# Editing a nanobody against a cyanobacterial aspartyl protease

Target, an aspartyl protease from Cyanobacteriota: MQGSLGENNELLFEIRLVTTDGIDFTIDAMLDTGFSGWLTLDIQDLDGLDVQYIGTQNMQLATGEEVEFNLYTGSIYFDRQEVNIIIHAALGIPQVLLGRQLLINRRLVVDISSSILTLGETTES

Starting nanobody (VHH), numbered sequentially along the chain: EVQLVESGGGVVQPGGSLRLSCVASRIFSEGYAMAWYRQTPGNQRDWLATIVGFDNINYADSVKGRFTVSRDNAKNTVYLQMNSLRPEDTALYYCRDFFDDYWGQGTLVTVSS

Here is the predicted structure of the unmutated complex.
Amino acid sequence: MQGSLGENNELLFEIRLVTTDGIDFTIDAMLDTGFSGWLTLDIQDLDGLDVQYIGTQNMQLATGEEVEFNLYTGSIYFDRQEVNIIIHAALGIPQVLLGRQLLINRRLVVDISSSILTLGETTES
Amino acid sequence: EVQLVESGGGVVQPGGSLRLSCVASRIFSEGYAMAWYRQTPGNQRDWLATIVGFDNINYADSVKGRFTVSRDNAKNTVYLQMNSLRPEDTALYYCRDFFDDYWGQGTLVTVSS
């Protein structure tokens, strides 16, 4: 999977959000290796997504701030595959984040000098 | 494919206790999530409780303080301990794997008044 670097070298990967009406959106989400889940969204961005509420989780952000996230099950397309995930949603989330659960069994390569960002499989022959 | 098998349902008097089990066919991990639901005839399935990873557990208000979720990783099993049972808890109880969106077949709990 190819990613892209943002203007401040943000690690961006494309995802497609699954909606209830079948008109899905493609967005760039920022990889945050400090986030232990799958995906964060602003709670207002959940409108129209095919999601189900399953509770809450308190998490500490990299800033040290404690945030209570609402948890939802949903689906995204990531690396050409539909994956079932848990979405962490709270009010005032400025950036869609991808977390470490999407890196499981993957090899992340980041080379800022060459503008290389890739996510591959860890199994090599 | 994940296949889920619920067990432990039965008939109990009001105020009684039951422990339900949900056996998964795949190994649990920090990212694994399962939940308990119940359904009465003619109604949608109601969410009861969710476990995410090993220690993030959430309950619906209707069961909070009476029901407890736990996990045994060696047995690939999630439990629902149900205490202080009431006639309105009579339902078919399901476990669900959120990543493959599979439901178990359900286990019947009857609380007879």

All structures and binding effects are computed with a model, not measured.

## Trial 1: p.Asn58Thr/p.Phe98Tyr

In the binder's CDR2, Asn58 rests on target Gly55 and Thr56 and hydrogen-bonds to the latter's backbone. In CDR3, Phe98 lies against target Ile54 and Thr73. The variant is predicted to bind worse than the starting design, which remains the incumbent. No reliable pose emerges, and neither edit can be singled out.

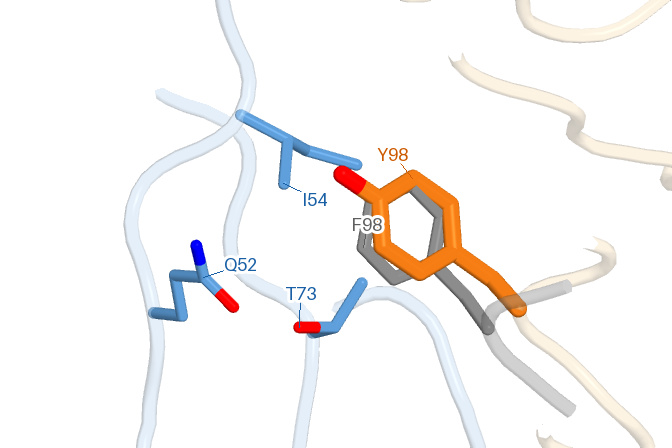
Binder edit p.Phe98Tyr, old side chain gray and new orange, with target Gln52, Ile54 and Thr73 in blue. Here and below, any dashes link polar atoms that lie close in one sampled model; the text counts only contacts that most of the models share.

## Trial 2: p.Asn56Tyr/p.Phe99Asn

Binder Asn56 (CDR2) touches target Gln57, while Phe99 (CDR3) covers target Trp38, Asn84, Ile85 and Ile86. What follows these edits is a predicted impairment of binding. The variant cannot be placed with confidence. Polar asparagine may suit the largely hydrophobic patch poorly, though the tyrosine could also be responsible.

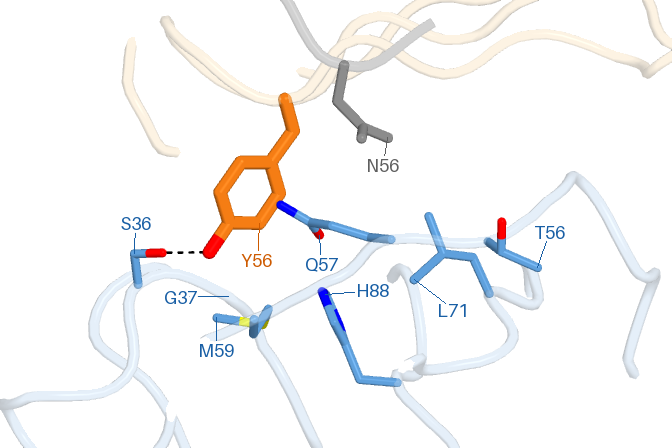
Edit p.Asn56Tyr amid target residues including Thr56, Gln57, Met59 and Leu71.

## Trial 3: p.Arg96Lys/p.Phe99Ile

In CDR3, Arg96 grazes target Gln52, and Phe99 occupies the patch around target Trp38. Modelled engagement intensifies, and the variant becomes the incumbent.

Lys96 has no lasting contact. Ile99 keeps the packing against target Trp38, Ile85 and Ile86, and its backbone hydrogen-bonds to target Asn84. Binder Ala33 also gains contact with target Ile86. A smaller hydrophobe may let the loop sit closer, although the two edits are not tested apart.

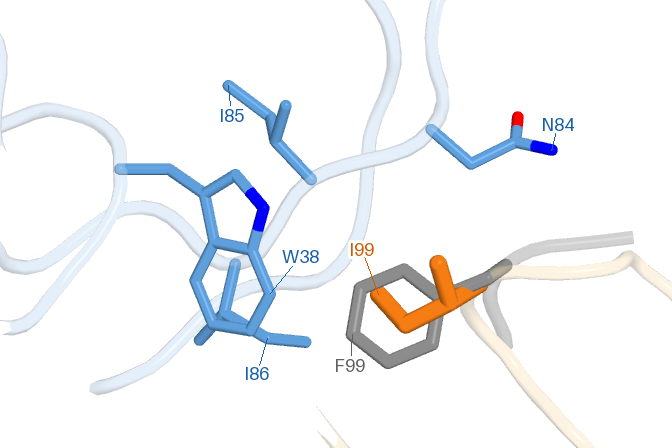
Edit p.Phe99Ile with target Trp38, Asn84, Ile85 and Ile86.

## Trial 4: p.Asn58Gln/p.Phe98Gln

Binder Asn58 lies on target Gly55 and hydrogen-bonds to Thr56, while binder Phe98 meets target Ile54 and Thr73. Carrying both glutamines, the binder forms a predicted interaction that roughly matches the incumbent's, so neither is kept.

Gln58 retains the bond to the target backbone, but Gln98 only skims its partners. New hydrogen bonds to target Trp38 and Asn84 may offset contacts lost at target Gln52, Ile54 and Ile86.

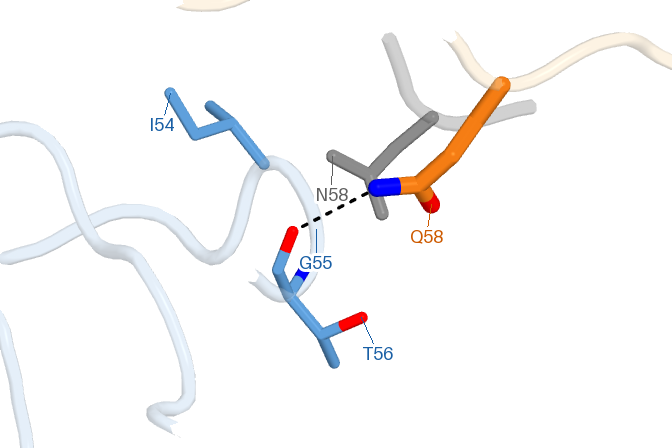
Edit p.Asn58Gln with target Ile54, Gly55 and Thr56.

## Trial 5: p.Val52Ile/p.Asn58Arg

In CDR2, Val52 contacts target Leu71, and Asn58 holds the target strand at Gly55 and Thr56. The variant is predicted to bind far worse. It has no dependable pose; both side chains grow, so crowding against the strand is one possibility.

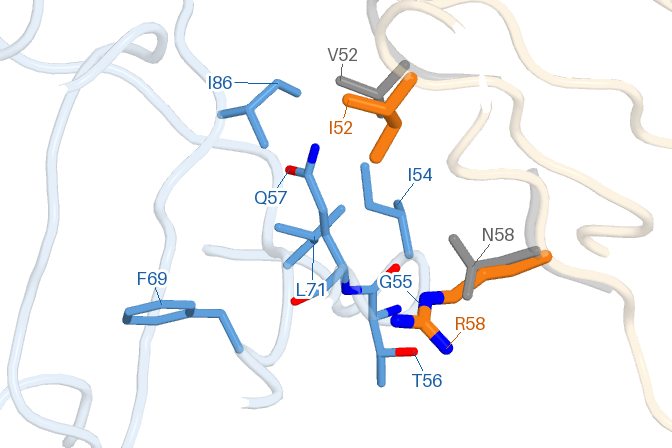
The p.Val52Ile/p.Asn58Arg variant laid onto the earlier pose, with target residues including Gly55, Thr56 and Leu71.

## Trial 6: p.Phe98Val

The ring of binder Phe98 spans target Ile54 and Thr73. The computed result of replacing it is no net effect on binding, and the incumbent stays. Val98 keeps only the Thr73 contact, and target Ile86 now meets binder Val52 instead of Ala33. The aromatic ring appears dispensable.

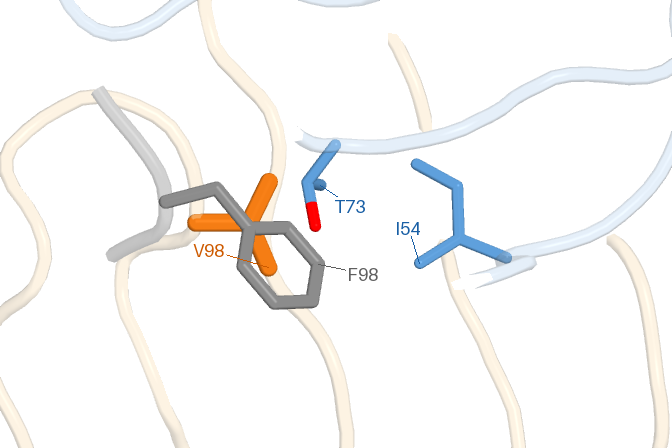
Edit p.Phe98Val with target Ile54 and Thr73.

## Trial 7: p.Gly31Asn/p.Ile99Phe

Binder Gly31 (CDR1) brushes target Trp38 and Gln101. Binder Ile99 sits on the hydrophobic patch, its backbone bonded to target Asn84. Predicted engagement wanes sharply, and the complex is too uncertain to assign contacts. Restoring phenylalanine may undo the earlier gain, and position 31 may have little room for a side chain.

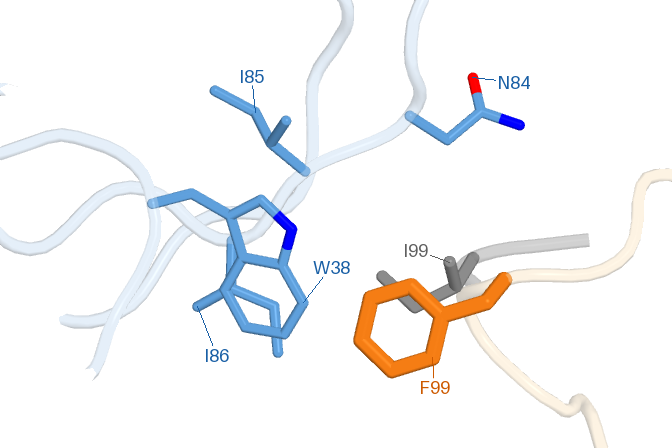
Edit p.Ile99Phe with target Trp38, Asn84, Ile85 and Ile86.

## Trial 8: p.Gly31Tyr/p.Phe98Tyr

Binder Gly31 just reaches target Trp38 and Gln101, and Phe98 lies on target Ile54 and Thr73. With both tyrosines, the binder's modelled interaction is much weaker than the incumbent's. No convincing pose is found. Added bulk at either site could be the cause.

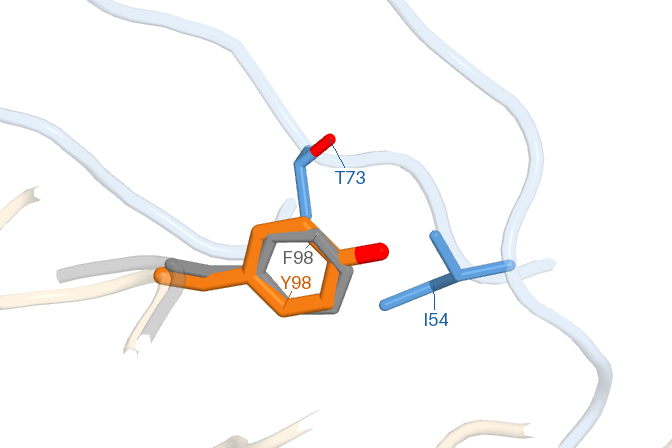
Edit p.Phe98Tyr with target Ile54 and Thr73.

## Trial 9: p.Gly31Val/p.Ala33Gly

In CDR1, Gly31 grazes target Trp38 and Gln101, and the Ala33 methyl group meets target Ile86. The variant is expected to bind far worse, and its placement is uncertain. Valine may restrict a backbone shape that glycine allows, while the second edit removes a small hydrophobic contact.

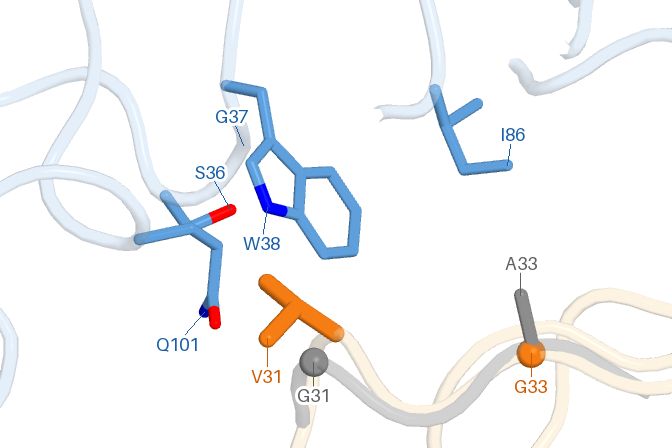
The p.Gly31Val/p.Ala33Gly variant laid onto the earlier pose, with target residues including Trp38, Ile86 and Gln101.

## Trial 10: p.Asp101Glu

Binder Asp101 (CDR3) lightly touches target Asn84. Lengthening it while keeping its charge brings a predicted impairment. Glu101 rests more fully on Asn84, but binder framework residue Tyr37 loses its hydrogen bond to target Gln52. That bond may be worth more than the added packing.

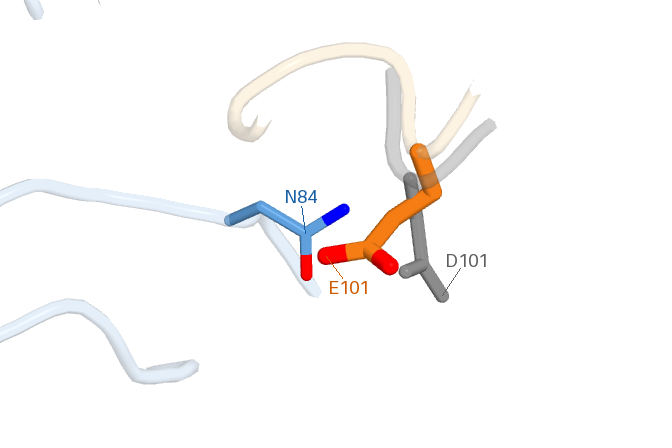
Edit p.Asp101Glu with target Asn84.

## Trial 11: p.Asn58Ser/p.Phe98His

Binder Asn58 engages target Gly55 and Thr56, and Phe98 covers target Ile54 and Thr73. Carrying these edits, the binder forms a stronger predicted interaction and takes over as the incumbent.

Ser58 preserves the Gly55 contact and the bond to the Thr56 backbone, while His98 touches Thr73. Binder framework residue Trp47 gains contacts with target Tyr53 and Gly55. The smaller side chains may let the framework approach the strand, but their separate contributions are unknown.

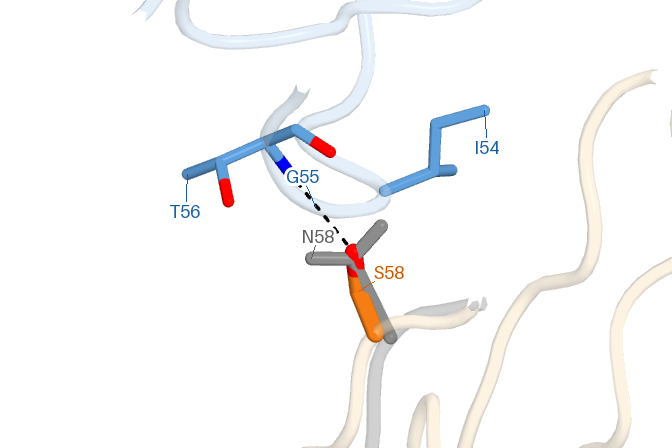
Edit p.Asn58Ser with target Ile54, Gly55 and Thr56.

## Trial 12: p.Tyr32Phe

Binder Tyr32 (CDR1) makes no consistent contact with the target. The variant is predicted to bind about as well and is not kept. Phe32 is equally uninvolved, suggesting that the hydroxyl adds little to the interface.

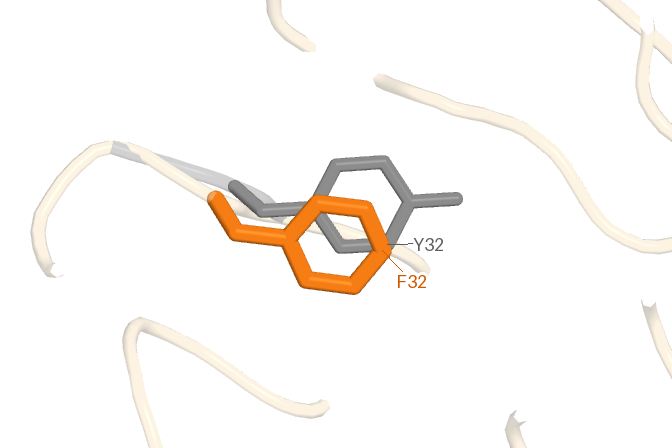
Edit p.Tyr32Phe, with no target residue close enough to draw.

## Trial 13: p.Ala33Val

Binder Ala33 rests on target Ile86. Computed engagement intensifies with valine, and the edit joins the incumbent. Val33 reaches both target Trp38 and Ile86, although binder Ile99 loses its Ile86 contact in this model. The extra methyl groups probably fill space beside the hydrophobic patch.

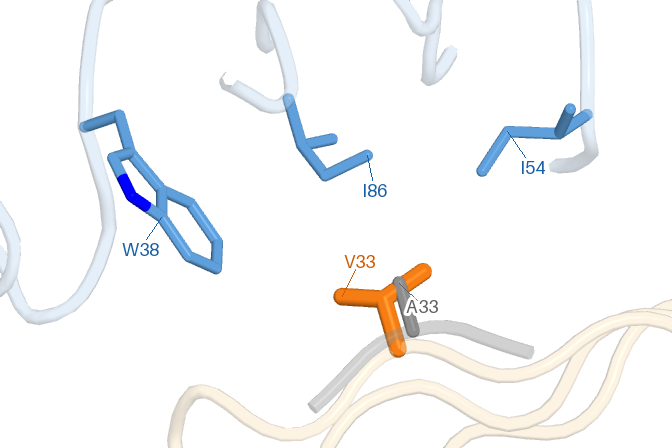
Edit p.Ala33Val with target Trp38, Ile54 and Ile86.

## Trial 14: p.Thr50Ser/p.Ser58Gln

Binder Thr50 (CDR2) lies against target Ile54 and hydrogen-bonds to its backbone. Binder Ser58 touches target Gly55 and bonds to the Thr56 backbone. The edits lead to a large predicted impairment.

Ser50 keeps both interactions. Gln58 touches Gly55 and Thr56 and still bonds to Thr56, but no longer to its backbone. These modest shifts do not explain so large a drop, especially as glutamine is tolerated in trial 4.

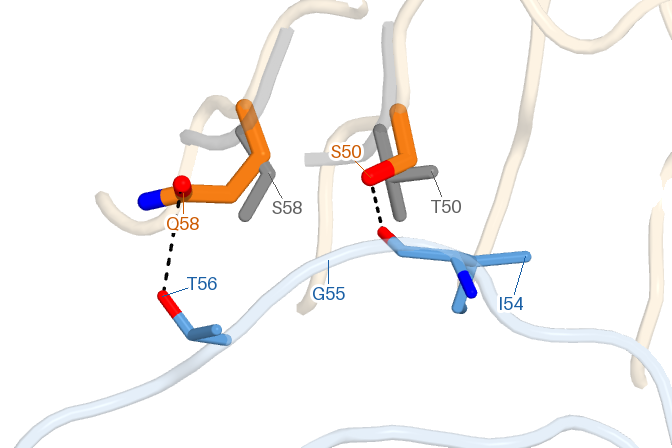
Edits p.Thr50Ser/p.Ser58Gln with target Ile54, Gly55 and Thr56.

## Trial 15: p.Gly31Val/p.Asp101Thr

Binder Gly31 skims target Trp38 and Gln101, as Asp101 does target Asn84. Modelled engagement wanes steeply.

Val31 finds no stable partner, and Thr101 remains marginal. Contacts appear at target Gln57 and Ile86, but binder Val33 leaves target Trp38, and binder Tyr37 and Asn56 lose hydrogen bonds to target Gln52 and Thr56, respectively. Such scattered changes suggest that the whole binder shifts.

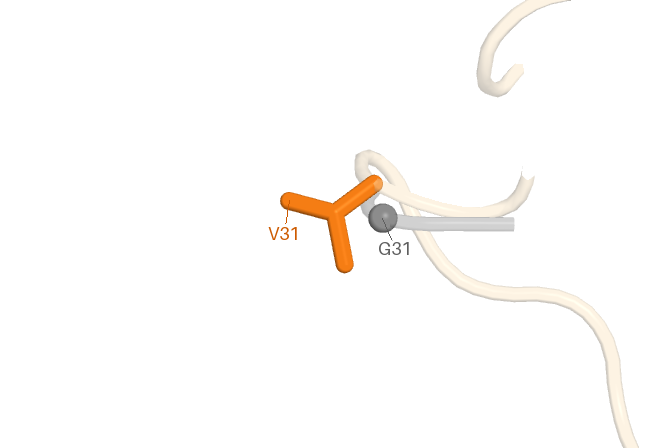
Edit p.Gly31Val, with the old binder laid onto the new pose and no target residue near enough to draw.

## Trial 16: p.Val52Leu

In the incumbent, Val52 only just reaches target Leu71. The leucine variant is predicted to bind better and becomes the incumbent. Leu52 settles against both target Leu71 and Trp38. Its longer side chain likely closes a gap that valine leaves open, burying more nonpolar surface.

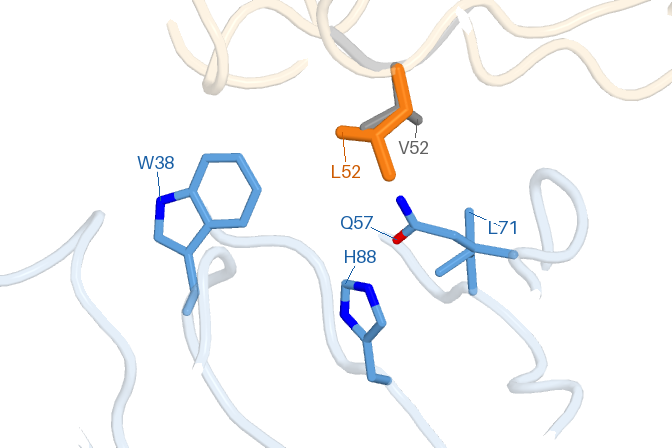
Edit p.Val52Leu with target Trp38, Gln57, Leu71 and His88.

## Trial 17: p.Asn56Lys/p.Ile99Phe

Binder Asn56 touches target Gln57 and bonds to the Thr56 backbone. Binder Ile99 contacts target Trp38, Ile85 and Ile86 and bonds to Asn84. With these edits, the predicted interaction is far weaker than the incumbent's, and no trustworthy pose results. Lysine may be too long to keep the backbone bond, and phenylalanine may again fit less well than isoleucine.

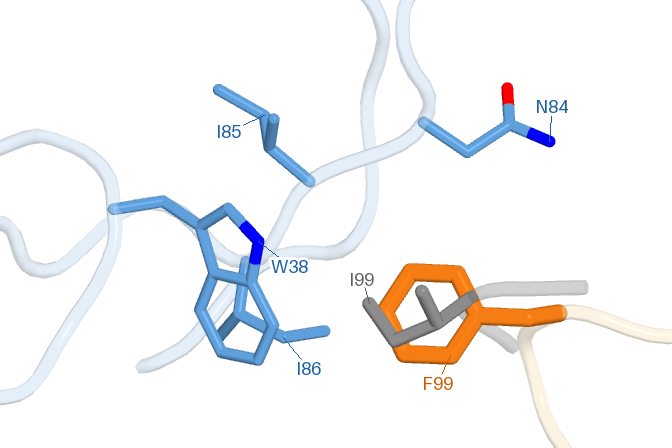
Edit p.Ile99Phe beside target Trp38, Asn84, Ile85 and Ile86.

## Trial 18: p.Val33Met/p.His98Tyr

Binder Val33 sits against target Trp38 and Ile86, and His98 against target Thr73. What follows is a severe impairment of computed binding, with the pose left unresolved. Either larger residue could crowd the interface. Every variant with Tyr98 fares worse, though each carries a second edit.

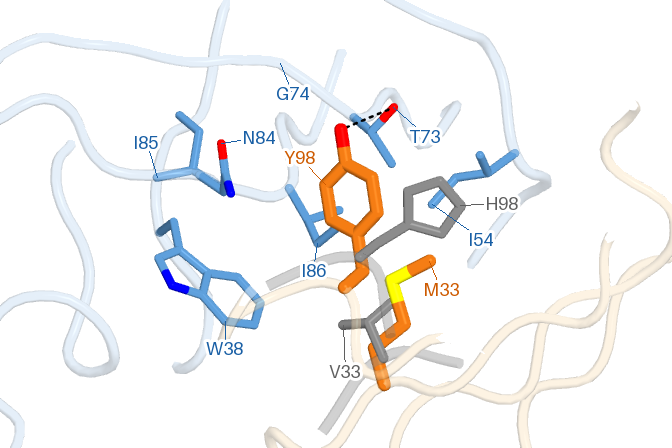
Edits p.Val33Met/p.His98Tyr with target residues including Trp38, Ile54, Thr73 and Ile86.

## Trial 19: p.Tyr32Phe

Binder Tyr32, now next to Val33, still has no lasting target contact. Predicted engagement persists essentially unchanged, and the incumbent stays. Phe32 gains no contact either, which fits a position outside the interface.

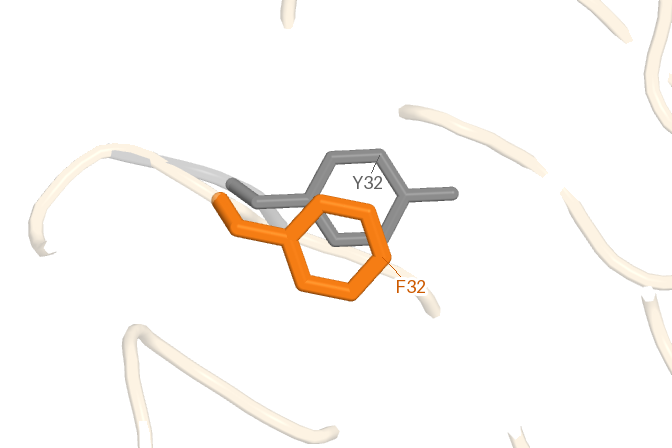
Edit p.Tyr32Phe, with no target residue within drawing distance.

## Final design and what the target wants

The best design carries p.Ala33Val/p.Val52Leu/p.Asn58Ser/p.Arg96Lys/p.Phe98His/p.Phe99Ile. It is predicted to bind far better than the starting nanobody, through a confidently modelled interface.

Final sequence: EVQLVESGGGVVQPGGSLRLSCVASRIFSEGYVMAWYRQTPGNQRDWLATILGFDNISYADSVKGRFTVSRDNAKNTVYLQMNSLRPEDTALYYCKDHIDDYWGQGTLVTVSS

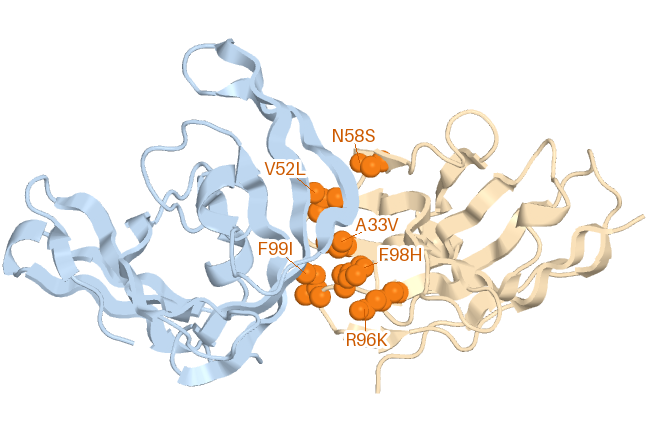
The final complex, target pale blue and binder pale orange, with side chains that differ from the start as orange spheres.

The predictions favor medium-sized aliphatic side chains around target Trp38. Binder Val33, Leu52 and Ile99 all touch it and together cover target Leu71, Ile85 and Ile86. The evidence is clearest for Val33 and Leu52, each tested alone.

Along the target strand from Gln52 to Gln57, they favor compact polar residues that hydrogen-bond to the backbone: binder Thr50 to target Ile54, and binder Asn56 and Ser58 to target Thr56. The binder's framework helps, with Trp47 lying along the strand and Tyr37 bonding to target Gln52. Binder position 98 meets target Thr73 and accepts histidine, phenylalanine or valine. Binder Glu30 forms a salt bridge with target Arg100, though no edit tests it.

The predictions argue against lengthening binder Asp101 to glutamate. Less certainly, because these edits come in pairs, they disfavor replacing binder Gly31, putting tyrosine at 98, restoring phenylalanine at 99, or placing long or bulky residues at 33 and 56 or arginine at 58.